The target is a C1 family peptidase from Actinomycetes, possibly a single domain of it: MKHDGVEDPLEEALAQLRPVILVVEVTDQFHWPNGDGIVAVPDVRATVGGYHAVTCVGAANHPVHGRLLLIKNSWGTEWGLGGYCWLPVDYLEGFAVQAAIIDVVSES

The starting antibody Fv, numbered sequentially along each chain, is: VH: EVQLQQSGTVLARPGASVKMSCEASGYTYTFYVMHWVKQRPGQGLEWIGAIYSLNDYTSYIQKFKGKAKLTAVTSTTSVYMELSSLTNEDSAVYYCTLGVFPTGDTYWGQGTLVTVSA VL: EIVLTQSPVTLSVTPGDSVSLSCRASRDVDNYLHWFQQTSHESPRLLIKYASTLASGIPSRFSGSGSGTDFTLSINSVETEDFGMYFCQQSNAKPYTFGGGTKLEIK

Modelled complex:
Amino acid sequence: MKHDGVEDPLEEALAQLRPVILVVEVTDQFHWPNGDGIVAVPDVRATVGGYHAVTCVGAANHPVHGRLLLIKNSWGTEWGLGGYCWLPVDYLEGFAVQAAIIDVVSES
Amino acid sequence: EVQLQQSGTVLARPGASVKMSCEASGYTYTFYVMHWVKQRPGQGLEWIGAIYSLNDYTSYIQKFKGKAKLTAVTSTTSVYMELSSLTNEDSAVYYCTLGVFPTGDTYWGQGTLVTVSA
Amino acid sequence: EIVLTQSPVTLSVTPGDSVSLSCRASRDVDNYLHWFQQTSHESPRLLIKYASTLASGIPSRFSGSGSGTDFTLSINSVETEDFGMYFCQQSNAKPYTFGGGTKLEIK
């Protein structure tokens, strides 16, 4: 799986197999990923949403949907792809109120 | 090049079980979803379910819950499907398919013919 | 579950003809509609992914169009190897479903 096209600090963490914690706004689209596990990016903010922390564990390029982040969620295995989804980077731009929280390994 | 190799033709009696395999070669990504599809002669294609590589979670359509069981071999791209309590309605060709990111392409095995007869 | 209705059921043509095959979904599937070809007892192969994107290695005489509920597969100048079954499949909702197929046969 190719890991690029994401913000440099996030890409570095993923390349080192370090998961990244993201805080995102929950939308109807996030609640209901499609059959392929892809979350649609809403055109407009339709409702008051809550915030939810999820774990980004990978990324990939999709030939139609662009850069996608592989997200591990905590809502059970019936959600998405066995508890995972593909979240477009564009979703973060519109619906990540607290932008990516990155665990960084400090070296002395 | 990705290739899916399935196990050979099965002849079985009603009430028996069969276990068939699917192995992908030329594919080394850790994340994959292996799907299984049924095709009876003269009929269309029917999705059975899938197994997810990251946690071996399985999802089936209702019709196949209790009928089909998908398992995977840890750290490989080998997947098995077991069909239990066979009836004539289970006589079909069964395909495995591999859905892949980053290309969005799907790859199909050659199919396993299952024939159930008294 | 989402029902995919393909038409026509059978299409008889001569090599060189151009044809269009229809797939209609019972609910909106956005662009999560794919086309497969199955010739003579072989496994299906992907032709078109996501309504209109040509799959790897597929000749450019194949093209797809549509979104939402109405989709078309077009074959420009049918060749002898194109005869067989064509299926649409949606991946917008589980369970994945397939259309009943269109048989393309030589006249």

Every structure and binding effect below is a computed estimate, and none has been measured.

Problem: Would VL Tyr50Trp be worth keeping?

Solution: No, predicted binding declines. In CDR-L2, Tyr50 hydrogen-bonds to target His62 and rests against both His62 and Val64. With tryptophan, the complex cannot be modelled reliably. The larger ring, which lacks the hydroxyl, may fit this loop poorly.

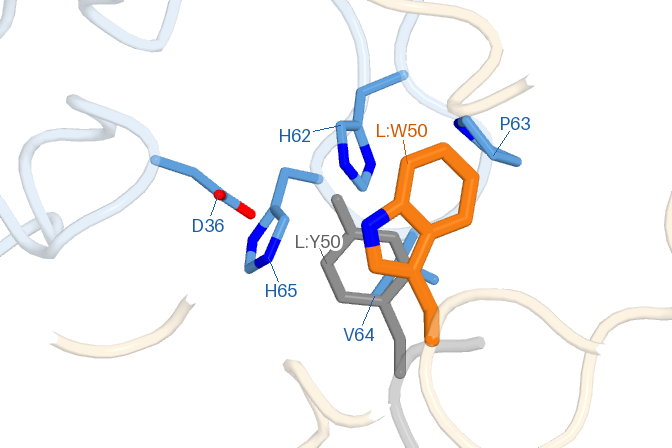
VL Tyr50Trp near target His62 and Val64, with the old side chain gray, the new one orange and target residues blue. These views use one predicted model apiece and draw its polar contacts as dashes; the text goes by what most predictions agree on, which may be fewer bonds.

Problem: What is VL Ser91Asp likely to do to binding?

Solution: Likely diminish it. Ser91 in CDR-L3 hydrogen-bonds to target Asp36, and its backbone pairs with that of Gly35 and Asp36. The candidate has no dependable placement, plausibly because it sets one carboxylate against another.

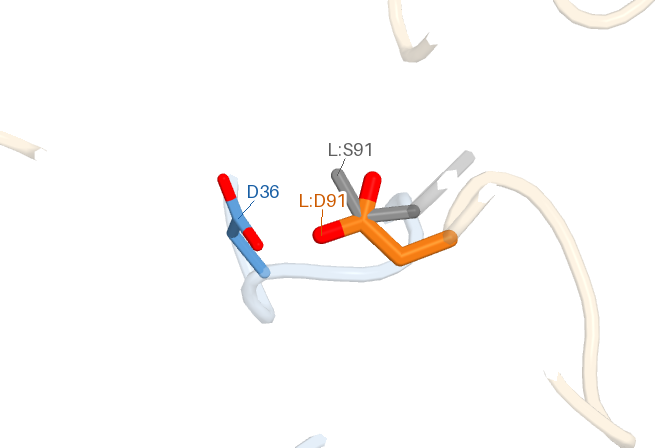
VL Ser91Asp beside target Asp36.

Problem: Would VL Asn92Asp be a step backward?

Solution: No, in the prediction it is more like standing still. Both residues make a backbone-to-backbone hydrogen bond with target Gly35, which presumably depends little on the side chain. Asn92 stays.

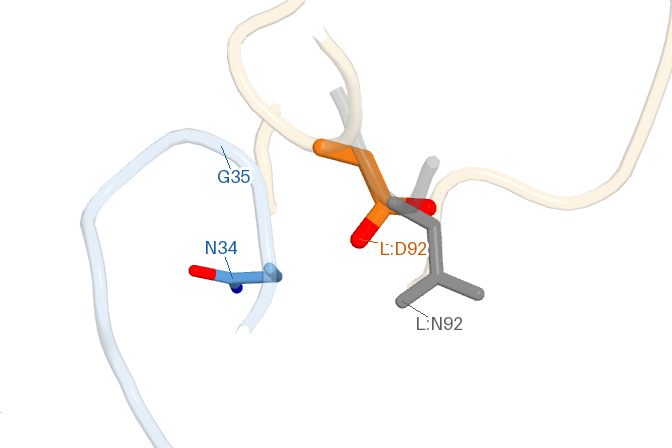
VL Asn92Asp near target Asn34 and Gly35.

Problem: Would VL Tyr32Arg bind any differently from the incumbent, the best design so far?

Solution: Yes, it is predicted to bind more weakly. Tyr32 in CDR-L1 hydrogen-bonds to target Asn34 and His65 and lies against them and Ile38. Arginine leaves the binding arrangement uncertain, perhaps because a long, positive side chain is awkward beside His65.

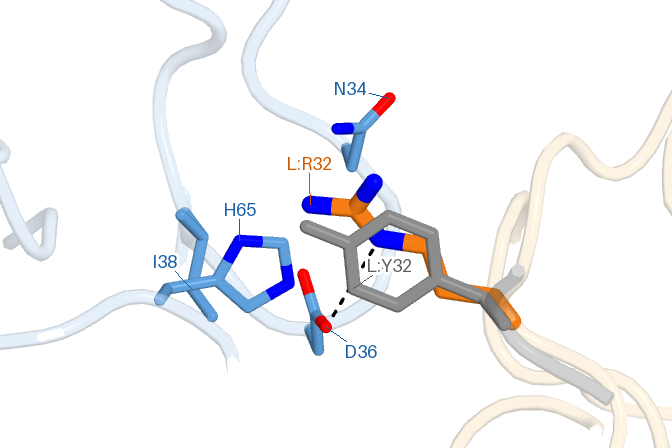
VL Tyr32Arg among target Asn34, Asp36, Ile38 and His65.

Problem: Does the VH Phe101Leu candidate bind less well than the incumbent?

Solution: No, it is expected to bind better and becomes the incumbent. Phe101 in CDR-H3 sits against target Trp86, whereas leucine touches Asp36 and Leu81. A smaller, branched side chain may settle more easily here than a flat ring.

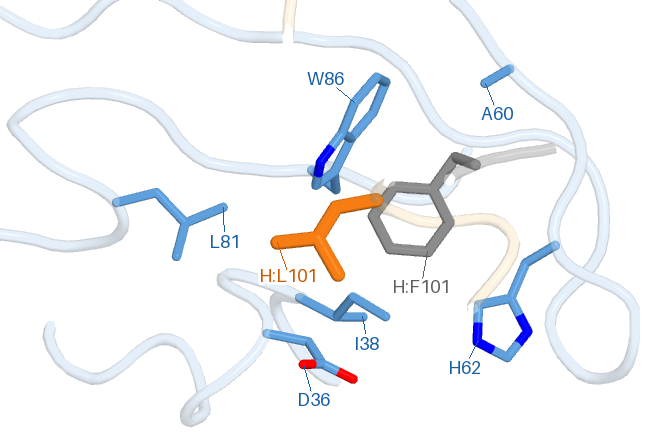
VH Phe101Leu near target Asp36, Leu81 and Trp86.

Problem: Does VH Phe31Leu retain, exceed or fall short of the incumbent's binding?

Solution: It falls short in the prediction. This CDR-H1 position trades target Leu81 for Leu70 and Trp86. VH Leu101 loses Asp36, while VL Tyr50 gains a hydrogen bond to Asp36 and contact with Val64. These mixed changes give no clear explanation, though a ring may cover this hydrophobic patch better.

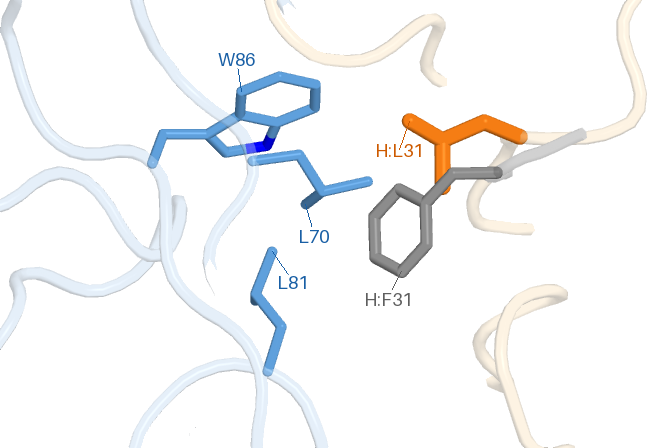
VH Phe31Leu beside target Leu70, Leu81 and Trp86.

Problem: If VL Tyr50Pro were adopted, would it be worth keeping?

Solution: No, predicted binding declines sharply. Tyr50 now leans on target His62 and Pro63, and with proline no convincing complex emerges. Proline removes the aromatic surface and constrains the backbone, either of which could unsettle CDR-L2.

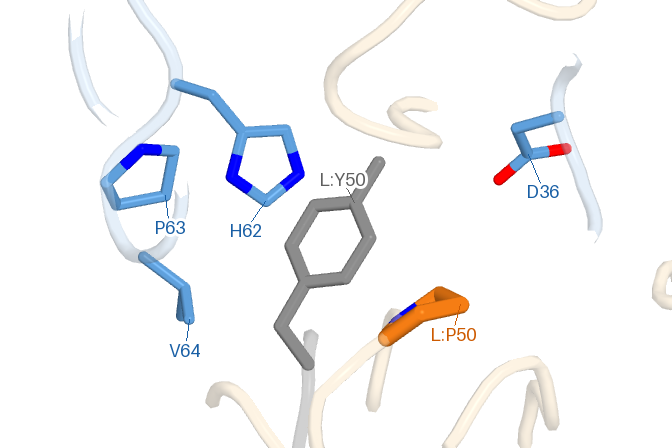
VL Tyr50Pro near target His62, Pro63 and Val64.

Problem: What is VL Thr53Leu likely to do to binding?

Solution: Likely enhance it, so the substitution is carried forward. Both CDR-L2 residues touch target Pro63, but leucine offers more nonpolar surface, which probably suits the proline ring. VL Tyr50 also gains Val64 and VH Phe31 gains Trp86, while VH Leu101 loses Leu81.

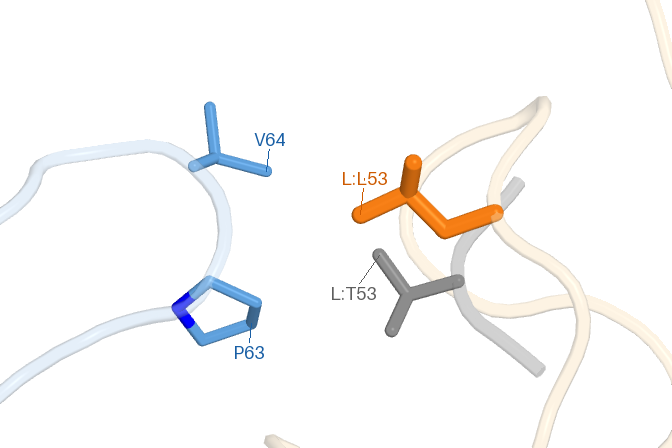
VL Thr53Leu beside target Pro63 and Val64.

Problem: Would VH Phe31Tyr be a step backward?

Solution: No, predicted binding holds level, and Phe31 stays. Tyrosine keeps target Leu70 and Trp86 but gives up Leu81, while VL Tyr32 picks up packing against His65. The ring seems to matter more than the added hydroxyl.

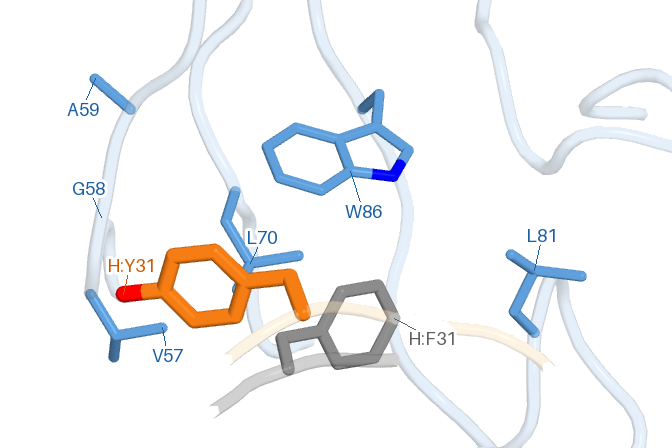
VH Phe31Tyr near target Leu70, Leu81 and Trp86.

Problem: Would VH Val33Ser/Pro102Glu with VL Tyr32Glu/Tyr96Lys bind any differently from the incumbent?

Solution: Yes, more strongly by prediction, and all four substitutions are adopted. VL Tyr96 hydrogen-bonded to target Asp36 and the Gly35 backbone; lysine instead forms a salt bridge with Asp36. VL Glu32 keeps the hydrogen bond to His65, but loses Asn34 and Ile38 and brings a like charge near Asp36. VH Glu102 only grazes target residues 61 to 63, where proline rested on Asn61, and VH position 33 makes no lasting contact either way.

Elsewhere, VH Asn55 shifts its hydrogen bond from the target's Gly82 backbone to that of Leu81. The salt bridge is an appealing explanation for the gain, but no substitution is tested alone.

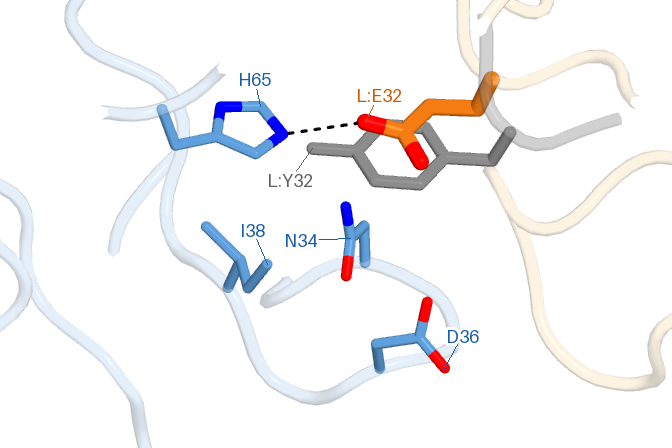
VL Tyr32Glu among target Asn34, Asp36, Ile38 and His65.

Problem: Does the candidate with VH Phe31Ser/Asn55Asp/Gly104Ser and VL Ser91Trp bind less well?

Solution: Yes, far less well in the prediction, with no trustworthy arrangement on the target. In the incumbent, VH Phe31 contacts target Ala60 and Trp86, VH Asn55 bonds to the Leu81 backbone, VH Gly104 brushes Pro63, and VL Ser91 pairs with the Gly35 backbone. Losing the ring at 31 or crowding 91 could each hurt, but the blame cannot be divided.

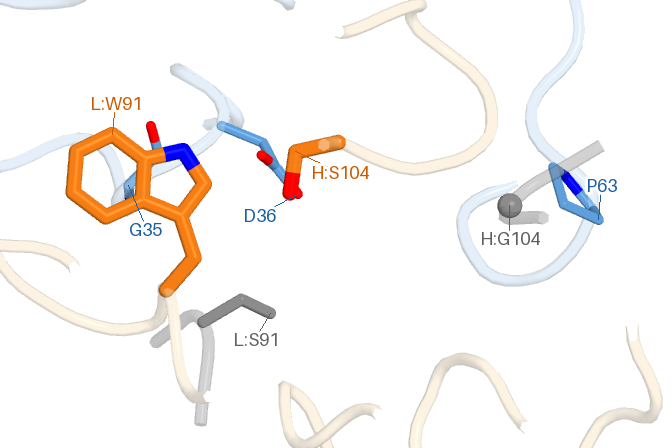
VL Ser91Trp and VH Gly104Ser with target Gly35, Asp36 and Pro63.

Problem: On the current incumbent, does VH Phe31Tyr retain, exceed or fall short of its binding?

Solution: It is predicted to retain it, and Phe31 again stays. Tyrosine preserves contact with target Ala60 and Trp86 and adds Leu70. Either ring apparently serves this patch.

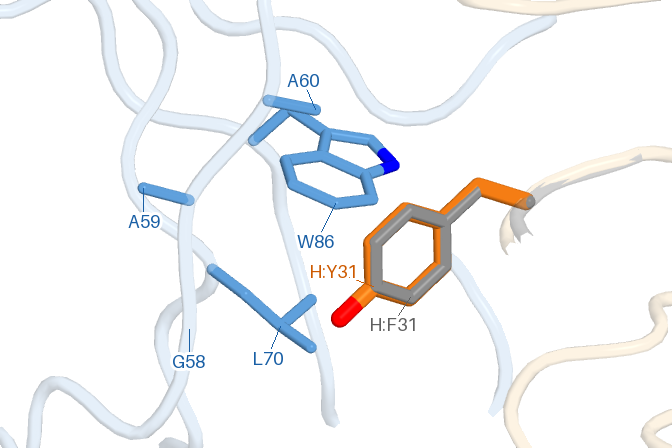
VH Phe31Tyr near target Ala60, Leu70 and Trp86.

Problem: Would VH Phe31Tyr/Tyr57Glu with VL Glu32Tyr/Lys94Arg be worth keeping?

Solution: No, computed binding declines. VH Tyr31 exchanges target Ala60 for Leu70. VH Glu57 keeps Gly82 but swaps Leu81 for Thr77, and VH Asn55 moves its bond back to Gly82. VL Tyr32 regains Asn34 and removes the like charge near Asp36, while VL Arg94 keeps lysine's bond to the Gly80 backbone. Since VH Phe31Tyr alone is neutral, suspicion falls on the others, perhaps the lost aromatic cover on Leu81.

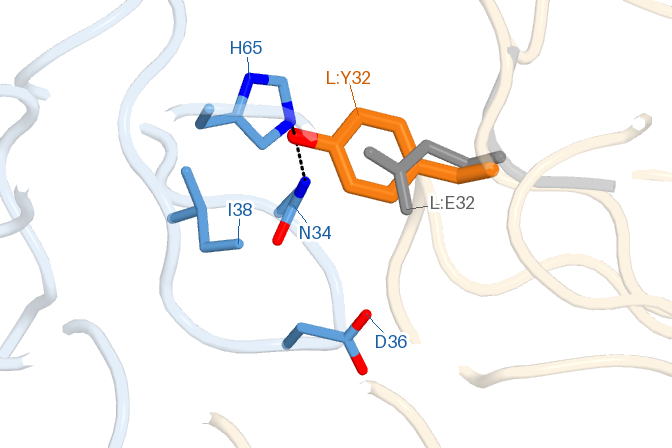
VL Glu32Tyr among target Asn34, Asp36, Ile38 and His65.

Problem: What is VH Leu54Ile likely to do to binding?

Solution: Likely enhance it, making this the new incumbent. In CDR-H2, isoleucine keeps leucine's contacts with target Leu70 and Tyr84 and also reaches Leu81. Neighbouring VH Asn55 now rests on Tyr84. Branching closer to the backbone seems to fit this hydrophobic cluster better.

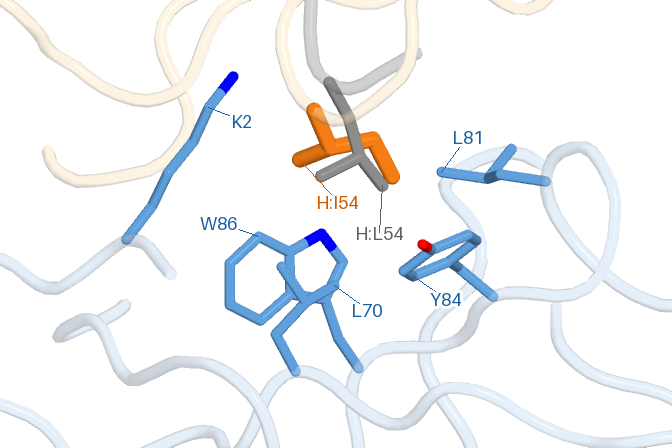
VH Leu54Ile beside target Leu70, Leu81 and Tyr84.

Problem: Would VL Lys94Leu be a step backward?

Solution: No, the prediction barely moves, so Lys94 stays. Leucine gives up the hydrogen bond to the target's Gly80 backbone and lies against Gly35. New hydrogen bonds, from VH Tyr52 to the Gly35 backbone and VL Glu32 to Asn34, may offset the loss.

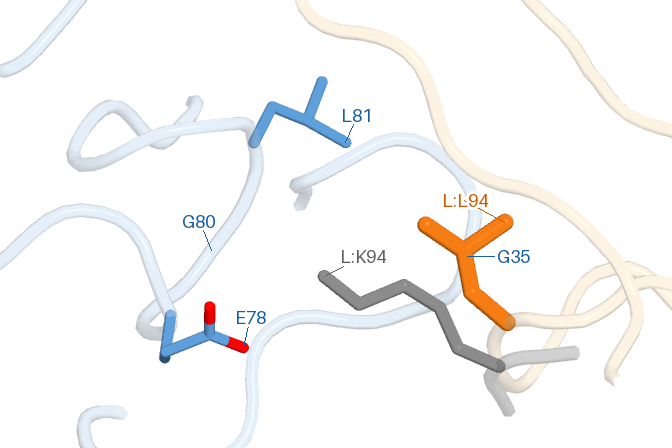
VL Lys94Leu near target Gly35 and Gly80.

The best design carries VH Val33Ser/Leu54Ile/Phe101Leu/Pro102Glu and VL Tyr32Glu/Thr53Leu/Tyr96Lys. It has a confidently modelled interface and is predicted to bind far better than the starting Fv.

Its sequence is: VH: EVQLQQSGTVLARPGASVKMSCEASGYTYTFYSMHWVKQRPGQGLEWIGAIYSINDYTSYIQKFKGKAKLTAVTSTTSVYMELSSLTNEDSAVYYCTLGVLETGDTYWGQGTLVTVSA VL: EIVLTQSPVTLSVTPGDSVSLSCRASRDVDNELHWFQQTSHESPRLLIKYASLLASGIPSRFSGSGSGTDFTLSINSVETEDFGMYFCQQSNAKPKTFGGGTKLEIK

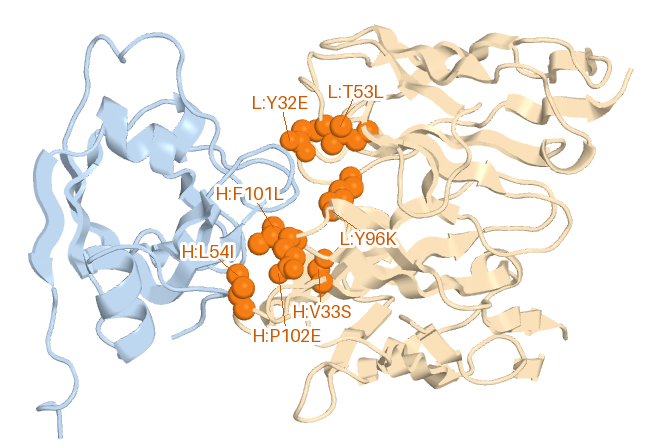
The final complex, with the target pale blue, the binder pale orange and side chains that differ from the start as orange spheres.

The predictions favor well-fitted hydrophobic cover for target Leu70, Leu81, Tyr84 and Trp86: phenylalanine or tyrosine at VH 31, isoleucine at VH 54 and leucine at VH 101, with VH Tyr52 and Tyr57 resting on Leu81. Along the target's His62 loop, they favor tyrosine at VL 50 and leucine at VL 53, although Leu53 is not among the final steady contacts.

Target Gly35 and Asp36 call for polar partners. The favored design pairs the backbone of VL 91 and 92 with Gly35, keeps a small serine at 91, and offers VL Lys96 to Asp36 and VL Glu32 to His65, though those last two are supported only within a combination. VL 92 and 94 tolerate the single substitutions tried. The predictions argue against tryptophan or proline at VL 50, aspartate at VL 91, arginine at VL 32 and leucine at VH 31.